The target is an Abi family protein from Eubacteriales, possibly a single domain of it.

Target sequence: MVEVKEEKTFDEQIDILKSRGLIINDKEDAKFVLSNVNYYRFTAYLLSFKNDDGSYKEGTTFEEVYDIYRFNKEFRILLTDLLGSIEIAFRA

Starting minibinder sequence: SKIKKKLIKVLKDADDILLILIDNNVDIIELVAKIDDEEELKKLYKKSIKLADKYFKKNKKKKKKISEFIRAVFQVLEEKREARKKAAEDSN

Folding the sequences together gives this model.
Amino acid sequence: MVEVKEEKTFDEQIDILKSRGLIINDKEDAKFVLSNVNYYRFTAYLLSFKNDDGSYKEGTTFEEVYDIYRFNKEFRILLTDLLGSIEIAFRA
Amino acid sequence: SKIKKKLIKVLKDADDILLILIDNNVDIIELVAKIDDEEELKKLYKKSIKLADKYFKKNKKKKKKISEFIRAVFQVLEEKREARKKAAEDSN
Repeated sequence: MVEVKEEKTFDEQIDILKSRGLIINDKEDAKFVLSNVNYYRFTAYLLSFKNDDGSYKEGTTFEEVYDIYRFNKEFRILLTDLLGSIEIAFRA
Repeated sequence: SKIKKKLIKVLKDADDILLILIDNNVDIIELVAKIDDEEELKKLYKKSIKLADKYFKKNKKKKKKISEFIRAVFQVLEEKREARKKAAEDSN
């Protein structure tokens, strides 16, 4: 019987991120985050923190990138909500 | 982009985190820049500052940096609103 080894997959992903210079202070929390976000979407966002050689910019931590990612997502939602409500204002 | 150029000028010293935020948000900032409702923009600013507090509560240095980004965005939005208002007056 063949088993799908999902935790080993996240372990491998974290090892790759660390080998590229991403600081991960709590591996288990990082695995939890990766299991709860769309991995493809989040890692594409991480590209914004890379140097041209494929390493992460000095001092970049997983936790900080995740906080900035969540801030940016909600910030865009706030702006989108305003755009919807402004249509009504132009009717006066 | 024109919005990116204005944001960089306002920030004077945009580090990598600020540049990432600019690049990820210029599209929606361009849309919001068309809004003439000063009171809704003030509410949006206050909500955005609360959002920075939500995600960076325990990281004062990062919260200050994110707050600088927010202030720069709203300074550029106000400048564009005033320029549009002046252009409308001049065409009459």

All structures and binding effects described here are inferred by computation, and none has been observed experimentally.

The first variant, N24->T + E40->I + Y55->Q, is predicted to weaken binding. In binder helix 3, Y55 lies against target R70, F71 and E74 and hydrogen-bonds to E74. Glutamine bonds to the backbone of target D67 instead and loses E74, while the salt bridge from binder K54 to E74 also disappears. Binder T24 adds a hydrogen bond to target N72, and I40 gives up target I86. Retreat from E74 is a plausible cost, and the starting design remains the running best.

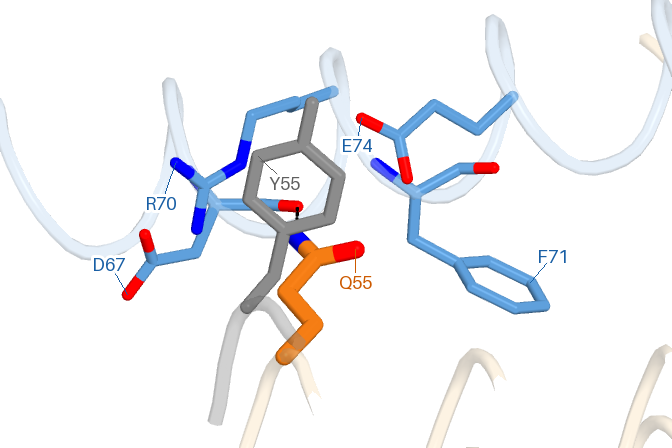
Y55->Q beside target D67, R70, F71 and E74, with the old side chain gray, the new one orange and target residues blue. Each close-up shows one of several predicted models, with close polar atoms joined by dashes; the description keeps to bonds found in a majority of the models.

N25->S + I35->V + E40->A + I66->V leaves predicted binding about the same and is not kept. Binder S25 still hydrogen-bonds to target N72, and both valines retain their hydrophobic partners. Alanine at binder position 40 loses target I86 and only grazes L82, which suggests that the glutamate's contacts there are dispensable.

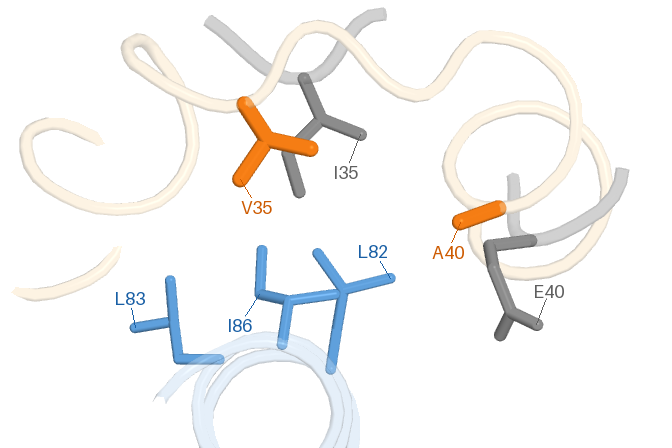
I35->V and E40->A near target L82, L83 and I86.

With I29->Y + E40->D + L51->Y + Y55->Q, the modelled interaction gets much weaker. The binder cannot be placed reliably, so its new contacts are unknown. In the running best, binder L51 sits against target F71, E74 and F75. A larger, more polar tyrosine may fit poorly there, especially with the ring at binder position 55 gone.

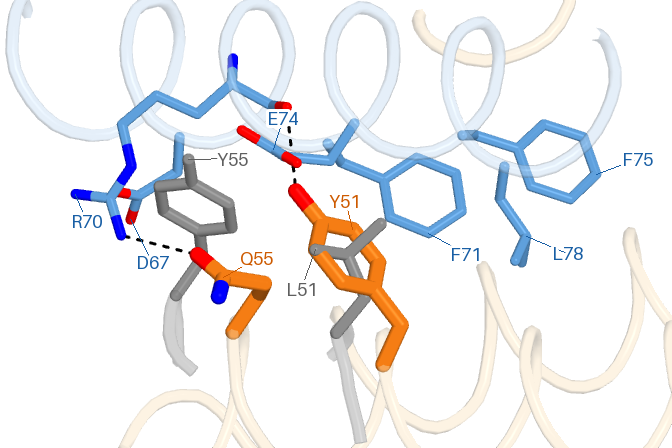
L51->Y and Y55->Q with target D67, R70, F71, E74, F75 and L78.

D16->E + I20->V + L51->F + I70->V is expected to hurt. Binder E16 preserves the salt bridge to target K57, and V70 still meets target F71. The other edits change partners: binder position 20 moves from target S48 and F49 to Y45, and position 51 trades target F75 for L78. A rigid ring may follow this surface less closely than leucine does.

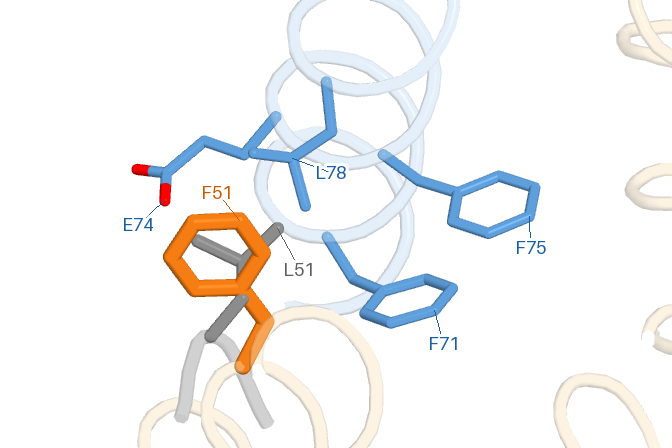
L51->F among target F71, E74, F75 and L78.

I20->L + F56->M + I70->N is predicted to diminish binding sharply, and no dependable complex emerges. Binder F56 normally covers target D67, I68 and F71, while I70, in helix 4, meets F71 as well. Exchanging the ring for a flexible chain and the isoleucine for a polar amide could undermine the hydrophobic enclosure of that target residue.

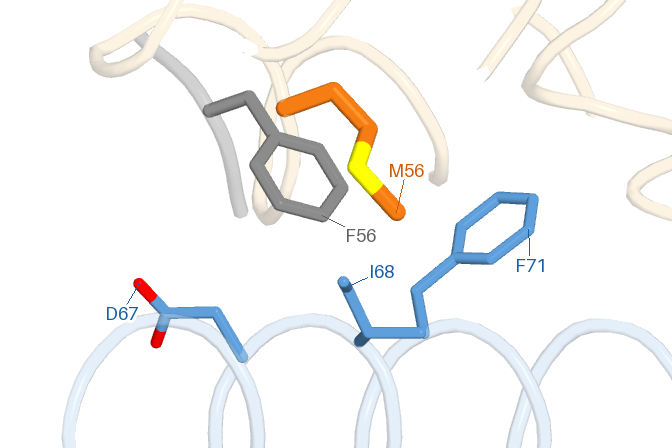
F56->M, laid onto the earlier design's pose, beside target D67, I68 and F71.

The variant D27->E + S48->Y + Y55->K is expected to be a far weaker binder. Its position on the target is uncertain, so only the old contacts can guide us. Binder S48 is a small residue directly against target F75, where tyrosine may lack room. Lysine at binder position 55 removes a ring and could bring positive charge near target R70. Whether binder E27 preserves the salt bridge to target R76 is unknown.

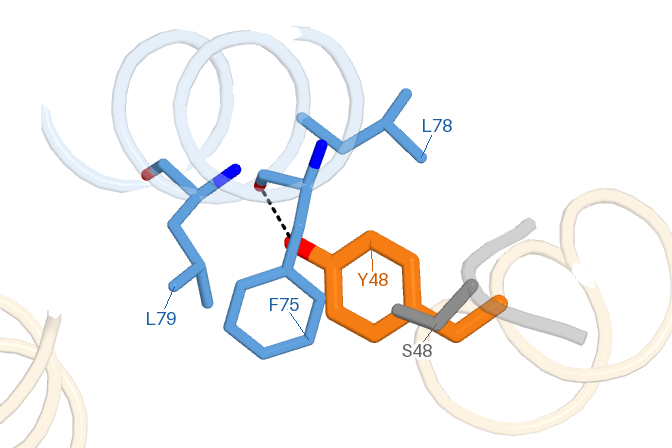
S48->Y near target F75, L78 and L79.

I8->E + L31->K + I35->V + D90->A makes no appreciable difference to predicted binding and is set aside. Binder positions 8 and 90 have no lasting contact with the target. Binder K31 still touches target L83, presumably through the hydrocarbon part of its side chain, while V35 in the loop keeps target I86 but loses L82. This end of the interface appears forgiving.

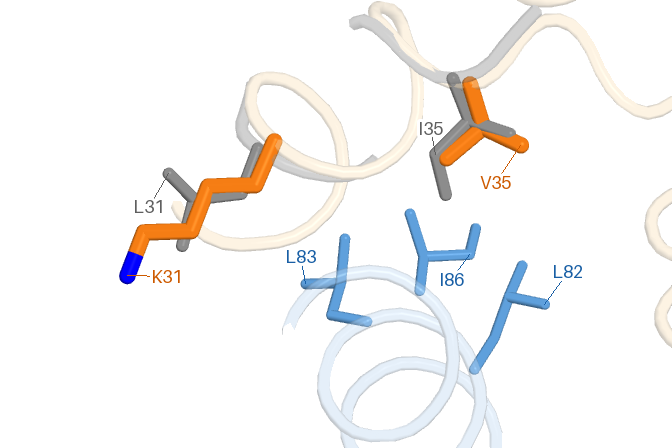
I35->V and L31->K beside target L82, L83 and I86.

D16->P + I17->T + I20->A + I66->V is predicted to strengthen binding and becomes the running best. In binder helix 2, proline gives up the salt bridge to target K57 but stays against that residue and adds target F49. Binder A20 replaces isoleucine's contacts at target S48 and F49 with a backbone hydrogen bond to S48. Binder T17 and V66 keep target I68 and F71, respectively. Less bulk may let the helix settle more comfortably, although no single edit can be credited.

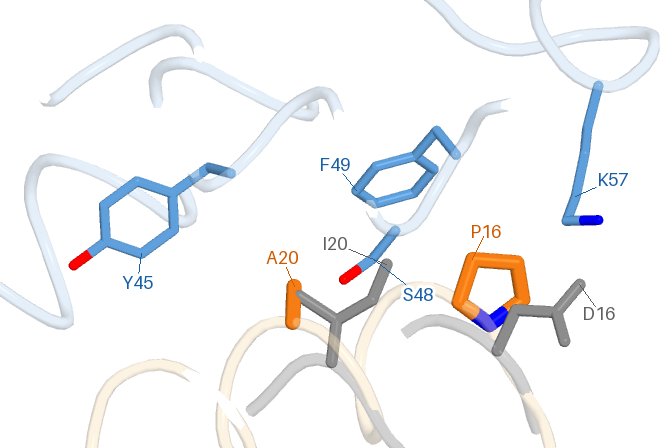
I20->A and D16->P with target Y45, S48, F49 and K57.

The modelled interaction gets weaker with L19->Y + A20->K + L31->F + K54->I. Binder K20 touches target S48 without alanine's backbone hydrogen bond, and Y19 finds no stable partner. Isoleucine at binder position 54 cannot form a salt bridge to target E74, and the hydrogen bond from binder Y55 to E74 goes too. Binder F31 newly reaches target F90, but added hydrophobic contact apparently does not repay the polar losses.

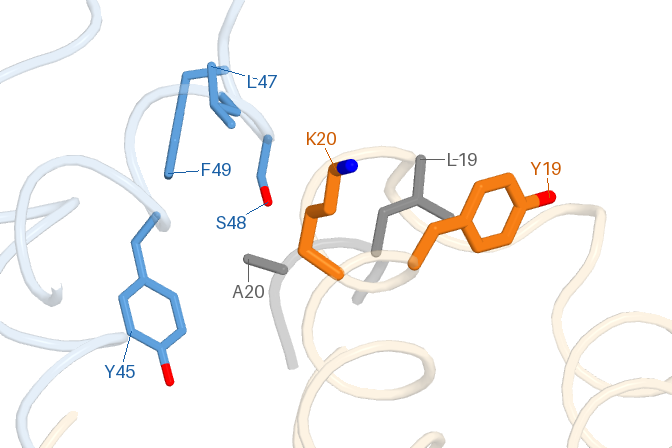
A20->K and L19->Y near target Y45, L47, S48 and F49.

L19->A + N25->S + K34->Q is predicted to boost binding, and all three edits are carried forward. Binder position 19 still only brushes target S48, and position 34 stays clear of the target. Serine at binder position 25 keeps target F75 but drops the hydrogen bond to N72. Meanwhile, binder N24 gains a backbone hydrogen bond to target N72, and binder F69 regains contact with target F71. The benefit may be indirect, since N25->S also appeared in a neutral variant.

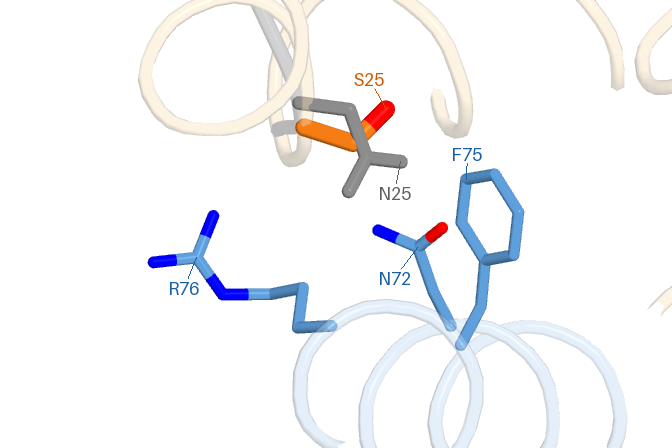
N25->S beside target N72, F75 and R76.

Predicted binding is essentially unchanged by D23->N + I28->V + K60->P, so the running best stands. Binder position 23 remains marginal to target S48, and position 60 has no regular partner. The shorter V28 in binder helix 2 holds target R76 and L79 but no longer reaches L83. Binder I29 picks up target F75, perhaps compensating.

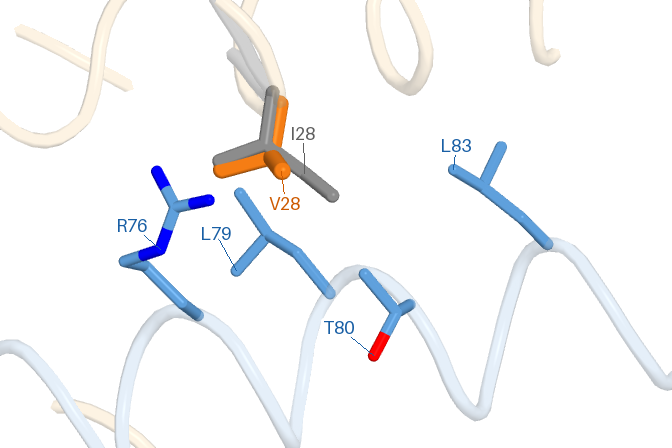
I28->V with target R76, L79, T80 and L83.

D27->A + K54->F + F69->W + I70->A is expected to hurt badly, and it yields no trustworthy arrangement of the two chains. The edits remove the binder charges that pair with target R76 and E74. They also reshape binder helix 4, enlarging the ring that meets target F71 and F75 while shrinking its neighbour. Either the lost charges or the altered fit could be responsible.

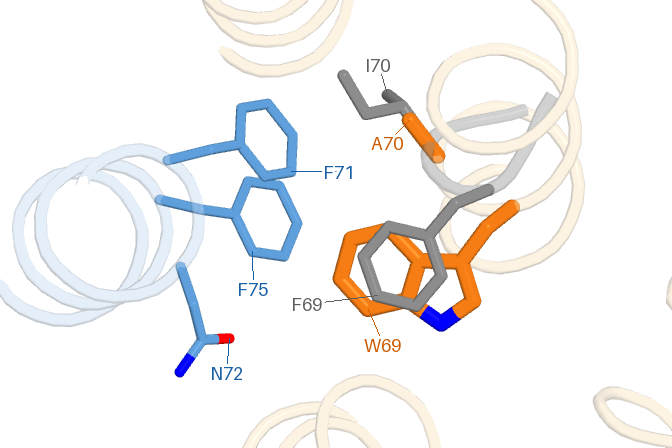
F69->W and I70->A near target F71, N72 and F75.

A20->Y + L21->Y + K47->T is predicted to weaken binding greatly. Binder Y21 retains leucine's partners, target I68, F71 and N72, and adds a hydrogen bond to the I68 backbone. Binder Y20 rests on target Y45, and T47 keeps target L78. Farther along helix 2, however, binder N24 loses target Y45 and its bond to N72, and binder I28 loses target R76. The adjacent bulky rings may be pushing the helix out of position.

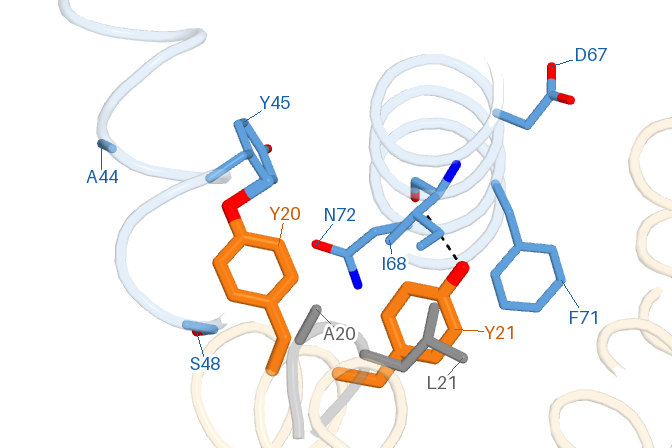
L21->Y and A20->Y among target A44, Y45, S48, D67, I68, F71 and N72.

With L51->M + Y55->K + F56->Q + F69->I, the design is expected to be a much weaker binder. No binding geometry can be assigned with confidence. All the replaced binder residues touch target F71 in the running best, and the edits strip away their aromatic rings. That probably dismantles much of the nonpolar surface surrounding it.

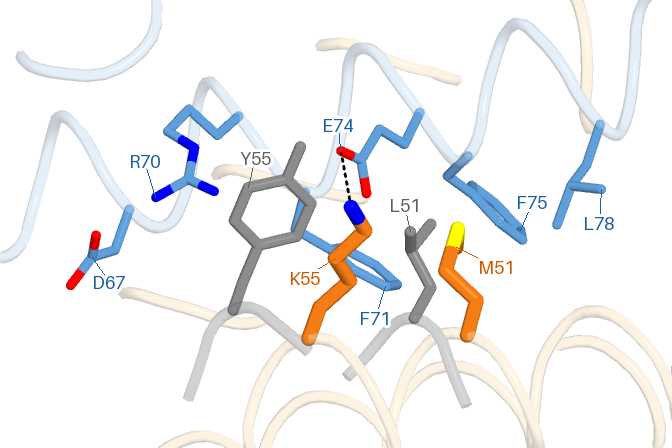
L51->M and Y55->K with target D67, R70, F71, E74, F75 and L78.

S25->R + V32->A + Y55->H + F56->W is predicted to diminish binding substantially. Binder H55 keeps the hydrogen bond to target E74, and W56 keeps phenylalanine's partners. The clearer disruption lies in helix 2, where binder R25 leaves target F75 and approaches target R76, a likely source of repulsion. Binder N24 loses its backbone hydrogen bonds, and A32 scarcely reaches target L79 and L83.

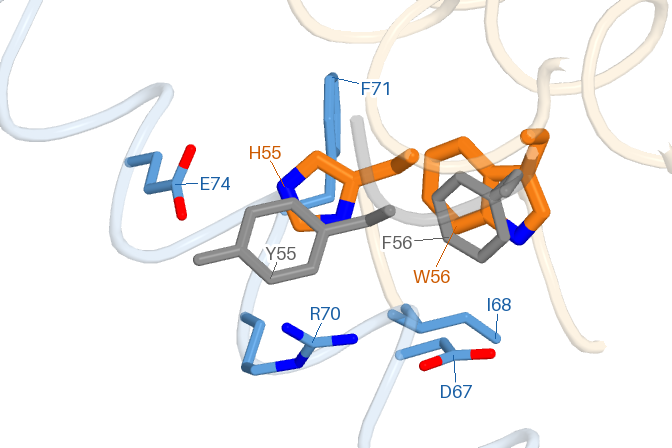
Y55->H and F56->W beside target D67, I68, R70, F71 and E74.

The modelled interaction becomes far weaker with L31->F + L41->N + L51->M + Y55->R. Binder F31 and M51 keep the leucines' partners, while N41 loses a faint contact with target L82. Binder R55 forms a salt bridge to target E74, but it also sits near the positive target R70, and binder K54 loses its own bridge to E74. Arginine thus seems to displace an existing ion pair while adding repulsion.

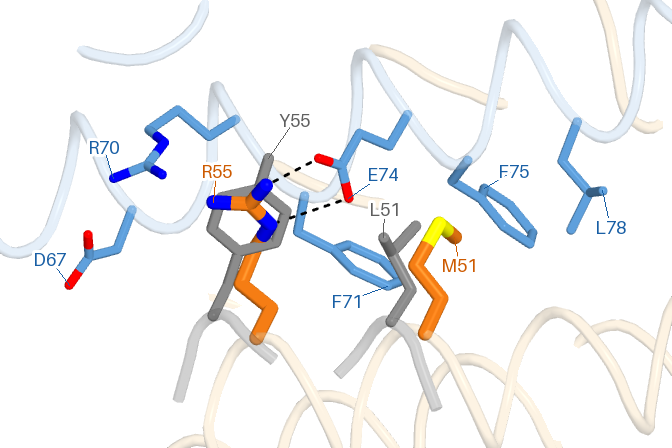
Y55->R and L51->M near target D67, R70, F71, E74, F75 and L78.

I28->P + Y55->W + F74->L is also expected to hurt severely. Binder W55 reproduces tyrosine's contacts, including the hydrogen bond, and binder position 74 lies off the interface. Binder P28, however, loses target R76, L79 and L83, and the neighbouring binder D27 loses its salt bridge to R76. Proline cannot donate the backbone hydrogen bond needed within a helix, so distortion of helix 2 is a likely explanation.

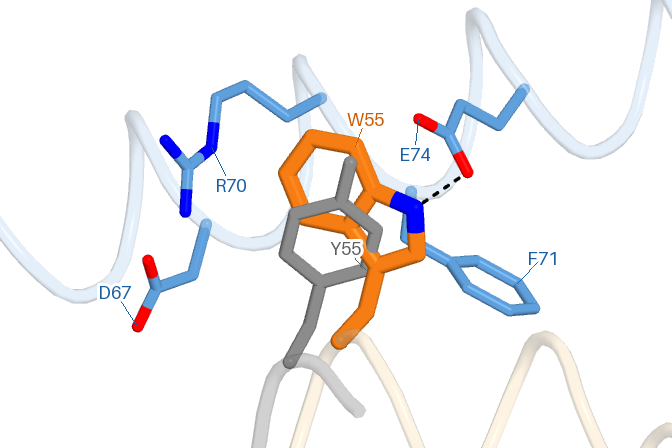
Y55->W with target D67, R70, F71 and E74.

S25->T + Y55->D + I70->T is predicted to weaken binding drastically, leaving the binder without a credible placement. Aspartate at binder position 55 removes the ring and would put negative charge near target E74 and D67. The threonines add a branch at binder position 25, facing target F75, and polarity at position 70, facing target F71. Their separate effects cannot be resolved.

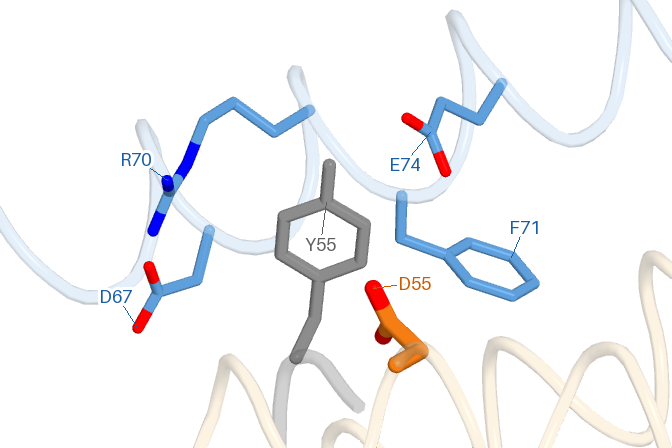
Y55->D, laid onto the earlier design's pose, near target D67, R70, F71 and E74.

L21->I + E40->V + K62->A is expected to give a weaker binder. Isoleucine branches closer to the backbone than leucine, and at binder position 21 it keeps target I68 and F71 but loses N72. Binder V40 stays on target L82, while A62 in helix 4 forfeits the salt bridge to target E64. Both losses could contribute, and the running best is retained.

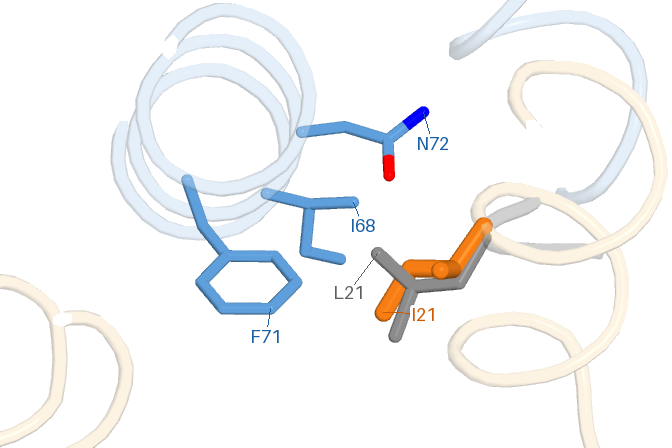
L21->I beside target I68, F71 and N72.

The best design overall carries D16->P + I17->T + L19->A + I20->A + N25->S + K34->Q + I66->V. It is predicted to bind more strongly than the starting design, with a confidently modelled interface.

Final sequence: SKIKKKLIKVLKDADPTLAALIDNSVDIIELVAQIDDEEELKKLYKKSIKLADKYFKKNKKKKKKVSEFIRAVFQVLEEKREARKKAAEDSN

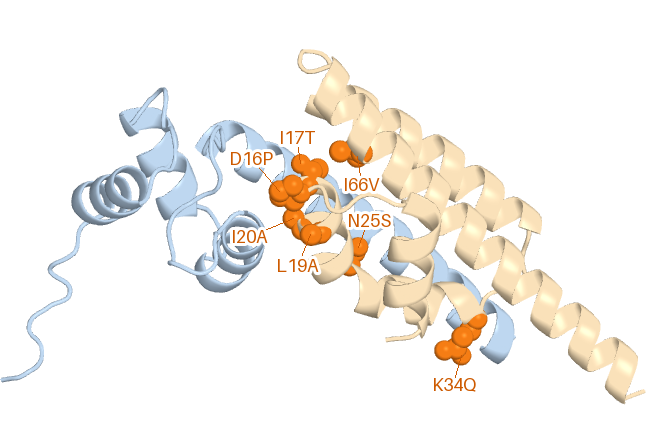
The whole final complex, with the target pale blue, the binder pale orange and side chains that differ from the start as orange spheres.

For this target, the predictions favor a close hydrophobic fit around its I68, F71 and F75, supplied by binder L21, L51, Y55, F56, V66, F69 and I70. Tyrosine suits binder position 55 because it combines a ring with a hydrogen bond to target E74. Every variant replacing it is predicted to bind more weakly, though each carries other edits too. Aliphatic side chains at binder positions 28, 32, 35 and 44 extend the interface along target L78, L79, L82, L83 and I86, where modest trimming is tolerated.

The predictions also favor small residues at binder positions 20, 25 and 48, proline at 16 as part of a compact start to the contact surface of helix 2, and the backbone hydrogen bonds of binder N24. They support keeping binder D27, K54 and K62 opposite target R76, E74 and E64, respectively. They argue against bulky rings at binder positions 20 and 21, proline at 28, a charge at 55, positive charge beside target R76, and polar replacements for the hydrophobic residues around target F71.